The target is a bacterial GIY-YIG domain-containing protein.

Target sequence: MHYLYILQSQKDGDFYTGTTSDLKRRLKEHNAGNNFSTAPRRPFRLIYYEAYLLKQDAESREKYLKTSMGRRIIRKQLAHFLQSQTPKPKMGSERAKRTL

Starting minibinder sequence: MIREPELRGGVLVSPGYDPVFKTEVVAFRYVAPISEEQQERVIELAAERFPKLASVRYAIGPEEVKLTMKIKRPTRREIEAGVALLRDVLGIQ

Backbone model:
């Protein structure tokens, strides 16, 4: 399984997009500071991922999402997702259980 | 054949076009908090039950699971299988 993932920096609020075969290990690596480009922006939260059977599809998705249009679309989609769901506090770090 | 979104057993089934796959797809969505273990189980079962798909796209967030399948004209059995997958993992009554 090949993953396209998006992290949000809890320090600056901006996104980081990448691909991996192991989401848990990759998130730990970013938060441990093992990636020079992301270490200053720690901690990170996984906010979105897509799983692909084919590596080529995950890589094509990453390439698209790193274009100016792709970045605009995914940022709008993720903001819309969070705001279009049933009201919950997005500030204050707590997560409420929801049943629909 | 599904032409518009419809609710089946608590799962929203939506036909659509996916610009990444550049083809028609069917999406299965359920809006609820899901555990990391449940997310991994959805992925595992999708690979097991739909091994003939060239690619399966999942979009899973903290409050929603979305299974997207590259199926242009899904049969009734394929739609029922996608719905059953989410119901089995998520314990939907």
């Amino acid at each position: 399984m090949h993953y396209l993932y998006i992290l949000q920096s809890q320090k600056d609020g901006d996104f980081y997009t990448g691909t991996t075969s192991d989401l848990k290990r990759r998130l730990k690596e970013h938060n441990a500071g093992n990636n020079f480009s992301t270490a200053p922006r720690r901690p990170f939260r996984l906010i979105y991922y897509e799983a692909y059977l084919l590596k080529q599809d995950a890589e094509s998705r990453e390439k698209y999402l790193k274009t100016s249009m792709g970045r605009r679309i995914i940022r709008k989609q993720l903001a819309h997702f969070l705001q279009s769901q049933t009201p919950k506090p997005k500030m204050g770090s707590e997560r409420a259980k929801r049943t629909l | 054949m599904i032409r518009e979104p419809e609710l089946r057993g608590g799962v929203l089934v939506s036909p659509g076009y996916d610009p990444v796959f550049k083809t028609e797809v069917v999406a299965f969505r359920y809006v609820a908090p899901i555990s990391e273990e449940q997310q991994e189980r959805v992925i595992e079962l999708a690979a097991e039950r739909f091994p003939k798909l060239a690619s399966v796209r999942y979009a899973i967030g903290p409050e929603e699971v979305k299974l997207t399948m590259k199926i242009k004209r899904p049969t009734r059995r394929e739609i029922e299988a996608g719905v059953a997958l989410l119901r089995d993992v998520l314990g939907i009554q």

All the structures and binding outcomes described here were computed, and none was measured.

## Design 1: position 62

Replacing P with E at position 62 produced a large improvement in the modelled interface. The proline, in a binder loop, had made no stable contact, and the glutamate only grazed target Q77 and L78. Elsewhere, binder L53 came to rest against the target's own L53. Such light contacts hardly explain the gain, though removing proline's backbone constraint may have let the loop settle better. This design became the parent.

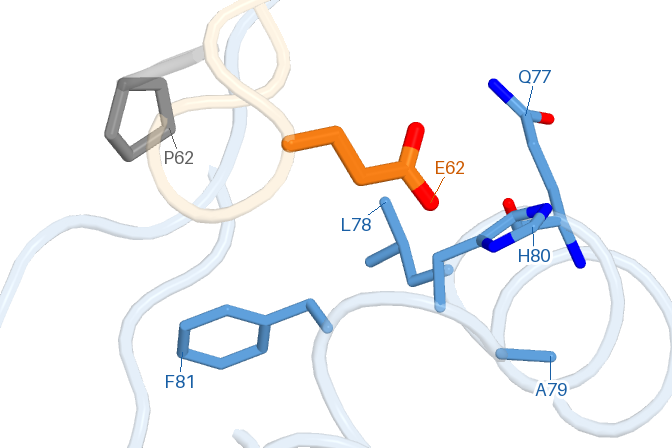
P to E at position 62 near target Q77, L78, H80 and F81, with the old binder overlaid on the new pose (old side chain gray, new one orange, target residues blue). Throughout, dashed lines are the polar contacts of just the one model drawn; a bond that most other predictions lack is treated as absent in the text.

## Design 2: positions 58 and 66

With Y to F at position 58 and K to E at position 66, the binder was predicted to bind more tightly. Either aromatic residue at 58, in the binder's fourth strand, lay against target Y49 and hydrogen-bonded to it backbone to backbone, so the hydroxyl appeared dispensable. Position 66, in the fifth strand, had no lasting contact before or after. Binder I60 gained contact with Y49, but neither replacement could be credited alone. Both were carried forward.

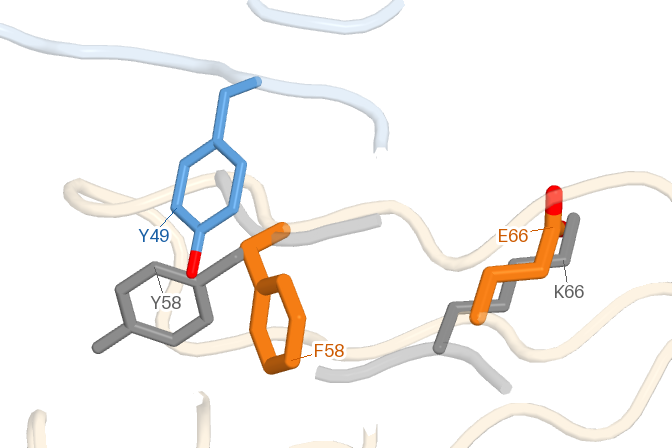
Y to F at position 58 and K to E at position 66, shown with target Y49.

## Design 3: positions 56, 57 and 62

V to E at position 56, R to L at position 57 and E to F at position 62 ranked far worse, and the binder could not be placed reliably. In the parent, V56 paired with the backbone of target A51, and R57 formed a salt bridge with target E50. Binder E62 by now lay against target H80 and F81, hydrogen-bonding to the H80 backbone. Losing those polar side chains, or the strand-favoring valine, could have been responsible.

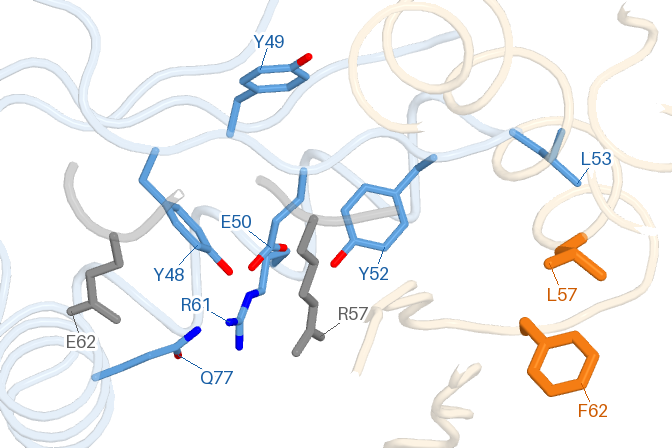
E to F at position 62 and R to L at position 57, overlaid on the parent's pose near target Y48, E50, R61 and Q77.

## Design 4: positions 40, 53 and 59

Combining E to K at position 40, L to K at position 53 and A to P at position 59 underperformed badly in silico, leaving no trustworthy pose. Lysine at 40, in the first helix, would face a like charge in target K24, the glutamate's former salt-bridge partner. Lysine at 53 put charge into a leucine-to-leucine contact. Proline, replacing an alanine that touched target Y48, probably distorted the strand that pairs with the target.

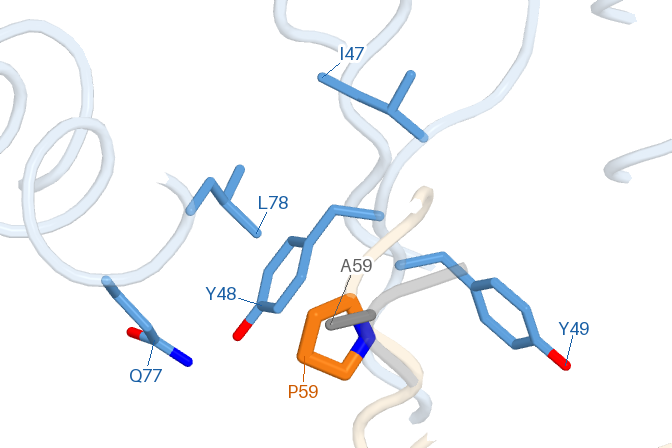
A to P at position 59, overlaid on the parent's pose beside target I47, Y48 and Y49.

## Design 5: positions 21 and 53

The modelled interface deteriorated sharply with F to H at position 21 and L to V at position 53. In its loop, the histidine kept the phenylalanine's contacts with target Y52 and D57 and added a hydrogen bond to the D57 backbone. Binder V20 moved from D57 toward target S60 and Y64, and binder K70 formed a salt bridge with D57. The shorter valine at 53, however, no longer reached target L53, a loss that may have outweighed the polar gains.

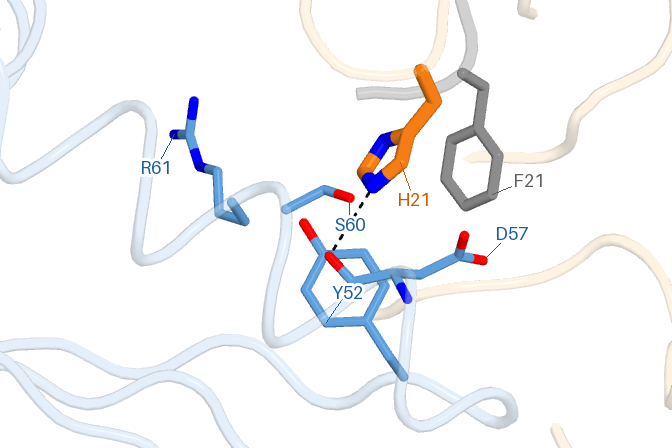
F to H at position 21, with target Y52, D57, S60 and R61.

## Design 6: positions 47, 57 and 59

A to G at position 47, R to K at position 57 and A to G at position 59 ranked worse. Position 47, in the first helix, only brushed target M1 and L53 either way. Lysine at 57 stayed against target E50 but lost the salt bridge while remaining near the like charge of target R61. Glycine at 59 scarcely reached target Y48, and binder I60 lost target Y49. The glycines may also have loosened the helix and strand.

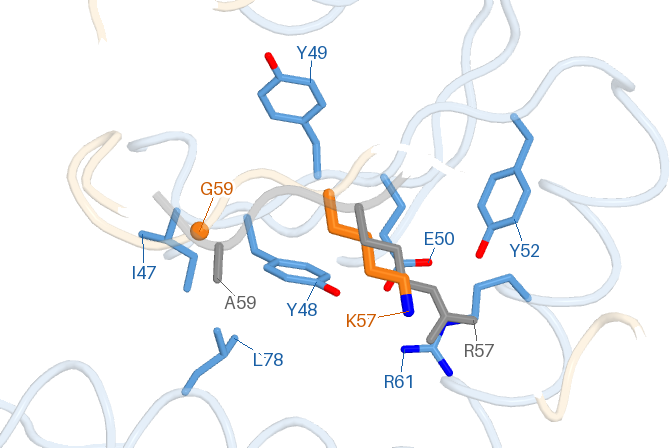
R to K at position 57 and A to G at position 59, with target Y48, E50 and R61.

## Design 7: positions 53 and 59

The design carrying L to I at position 53 and A to V at position 59 was predicted to bind much more weakly. Valine at 59 kept target Y48 and also reached F81. Isoleucine at 53, like valine earlier, lost target L53, and binder V20 again shifted toward target S60 and Y64. The repetition suggested that branching close to the backbone suits position 53 poorly, although neither replacement there was tested alone.

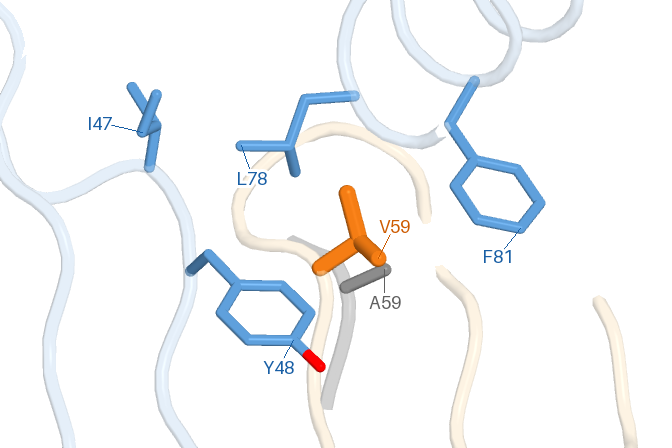
A to V at position 59, among target I47, Y48, L78 and F81.

## Design 8: positions 58 and 62

F to Y at position 58 and E to P at position 62, both returns to the starting residues, ranked far worse. Tyrosine preserved the interactions with target Y49. Proline gave up the hydrogen bond to target H80 and only skimmed L78 and F81, while the contact between the binder's and target's L53 disappeared. Since this mirrored the first design, the proline was the likelier cause.

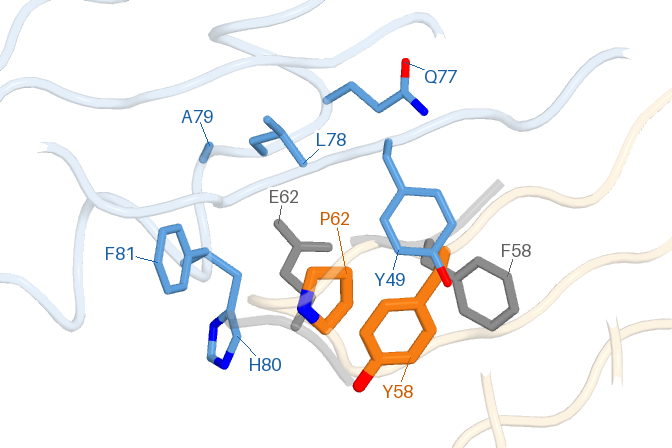
E to P at position 62 and F to Y at position 58, with target Y49, L78, H80 and F81.

## Design 9: positions 39, 43 and 62

Q to E at position 39, I to G at position 43 and E to A at position 62 caused a severe deterioration of the modelled interface, with no dependable placement of the binder. From the parent's first helix, Q39 had hydrogen-bonded to target Y49, and I43 had covered target M1, Y49 and A51. Glycine removed that hydrophobic cover, glutamate put a charge beside it, and alanine could not replicate E62's bond to target H80. Any of these might have contributed.

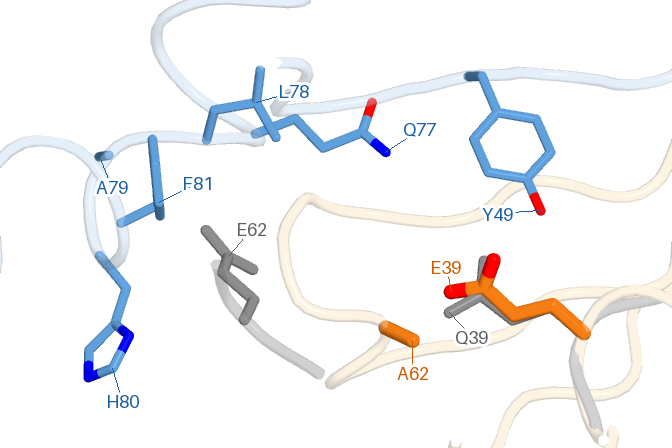
E to A at position 62 and Q to E at position 39, overlaid on the parent's pose near target Y49, H80 and F81.

## Design 10: positions 53, 58 and 59

L to W at position 53, F to I at position 58 and A to M at position 59 underperformed by a wide margin in silico. The binder slid along the target strand: residue 58 paired with A51 instead of Y49, binder V56 paired with target L53, and residue 59 met E50 instead of Y48. The tryptophan only glanced off target L54, and binder I43 lost target Y49. The altered side chains apparently did not fit the original strand register.

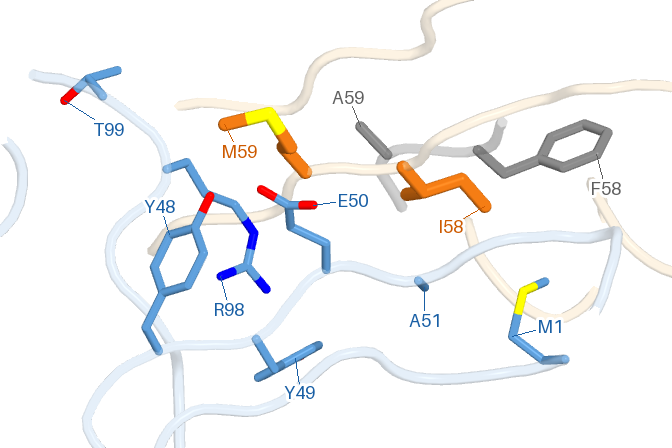
A to M at position 59 and F to I at position 58, with target Y48, Y49, E50 and A51.

## Design 11: position 77

R to E at position 77 left the ranking essentially unchanged. Neither residue, in the binder's second helix, engaged the target, which probably explains why a charge reversal was tolerated. The parent was retained.

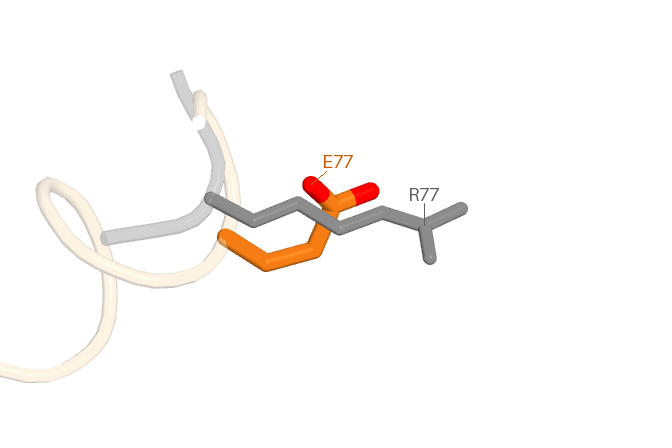
R to E at position 77, with no target residue near enough to draw.

## Design 12: positions 39, 43 and 55

With Q to R at position 39, I to M at position 43 and S to V at position 55, the binder was predicted to bind far more weakly and had no well-defined pose. The parent's Q39 and I43 both met target Y49, and S55, in the fourth strand, sat against target Y52. Longer or bulkier side chains may have crowded these sites, but without a pose the cause remained uncertain.

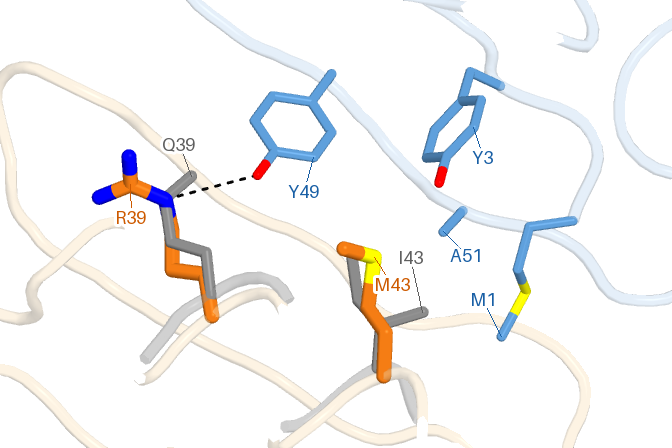
I to M at position 43 and Q to R at position 39, with target M1, Y3, Y49 and A51.

## Design 13: position 88

D to E at position 88 performed about as well as the parent in silico. The replacement kept the charge at a second-helix site where neither residue had a persistent target contact. It was not carried forward.

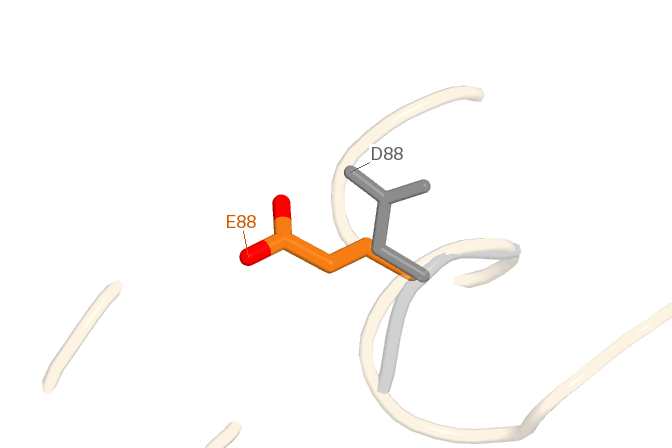
D to E at position 88, with no target residue within drawing range.

## Design 14: positions 55, 57 and 58

S to T at position 55, R to Q at position 57 and F to L at position 58 ranked much worse, yielding no credible complex. All lay in the pairing strand, where the parent's residues met target Y52, E50 and Y49, respectively. Glutamine could not form the salt bridge, and leucine lacked the ring that had rested on Y49, so modest substitutions may have added up.

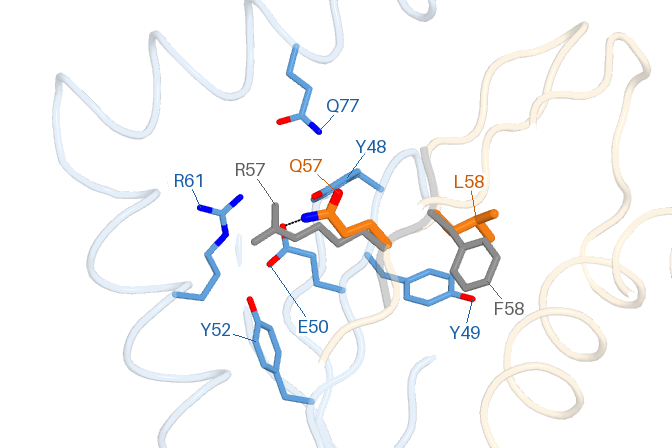
R to Q at position 57 and F to L at position 58, with target Y49, E50, Y52 and R61.

## Design 15: position 20

The modelled interface held roughly level after V to E at position 20. This loop residue traded valine's contacts with target D57 and R61 for a salt bridge with R61. The new attraction perhaps only offset the lost packing, and the parent kept its valine.

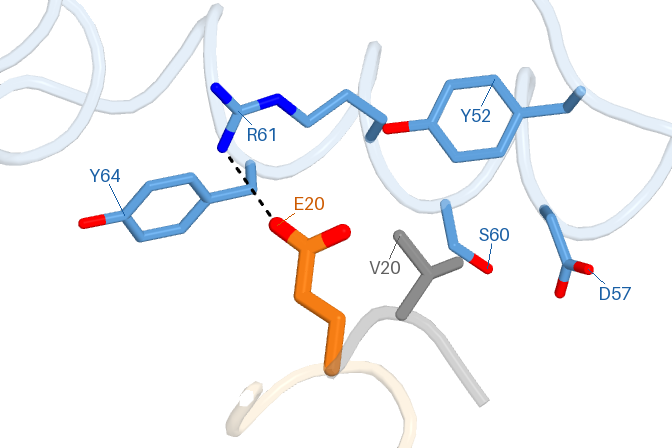
V to E at position 20, near target D57, S60, R61 and Y64.

## Design 16: positions 21, 63 and 82

F to L at position 21, E to D at position 63 and G to A at position 82 greatly outperformed the parent in silico. Leucine kept target D57 but released Y52, while binder R57 gained a hydrogen bond to Y52 and contact with target Y48. Possibly the smaller residue made room for the arginine. Binder A59 moved from Y48 to target F81, and binder E36 lost its salt bridge with target K24.

The aspartate, in a loop, lightly touched target Q85. The alanine made no contact but might have stabilized the second helix. Their contributions could not be separated, and all three replacements entered the new parent.

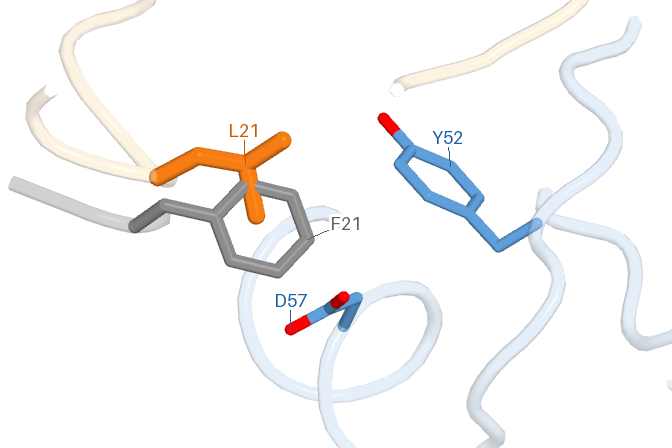
F to L at position 21, with target Y52 and D57.

## Design 17: positions 40 and 60

E to A at position 40 and I to Q at position 60 ranked about level with the parent. Alanine gave up the salt bridge with target K24. Glutamine lost isoleucine's contacts with target L46 and Y49, but stayed against I47, kept the backbone pairing with it and added a backbone hydrogen bond involving target R45. Neither original side chain seemed essential, though compensation was possible. The parent stood.

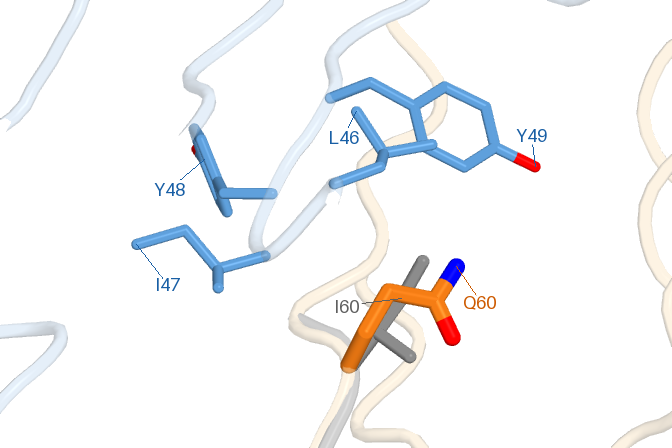
I to Q at position 60, alongside target L46, I47, Y48 and Y49.

## The resulting binder

Design 16 was the best overall, ranking far above the start with a confidently predicted interface. It carried F to L at position 21, Y to F at 58, P to E at 62, E to D at 63, K to E at 66 and G to A at 82.

Final sequence: MIREPELRGGVLVSPGYDPVLKTEVVAFRYVAPISEEQQERVIELAAERFPKLASVRFAIGEDEVELTMKIKRPTRREIEAAVALLRDVLGIQ

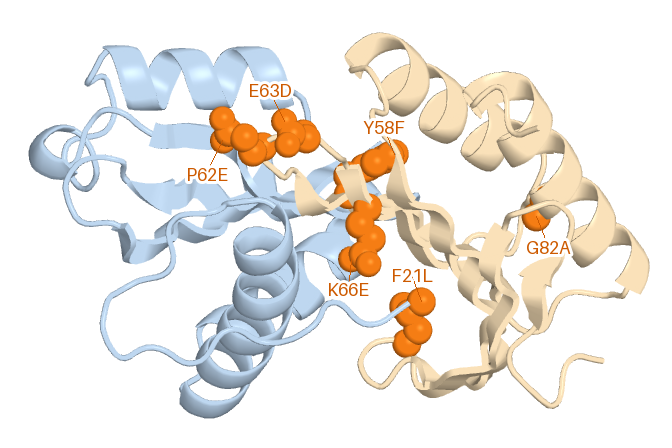
The final complex, with the target pale blue, the binder pale orange and side chains differing from the start as orange spheres.

## What the target wants

The predictions favored a binder strand paired with the target's, joining binder V56, F58 and I60 to the backbones of target A51, Y49 and I47. Along it they favored small S55 against target Y52, arginine at 57 for target E50 and Y52, an aromatic ring at 58 against Y49, and alanine at 59 near F81. Binder Q39 added a hydrogen bond to Y49, I43 covered target M1, Y49 and A51, and L53 met the target's L53. Most of these preferences came from combined replacements and remain tentative.

At the margins, the best model had binder L21 against target D57, E64 hydrogen-bonded to target Q85, and E66 against F81. Glutamate was favored over proline at 62, though it had no steady contact in the final model. Binder positions 20, 40, 77 and 88, and the side chain at 60, tolerated some change, and the extra salt bridge from position 20 brought no predicted gain.

The predictions argued against proline at 59 or 62, glycine in the contacting helix or strand, and giving up Q39, I43, L53 or R57.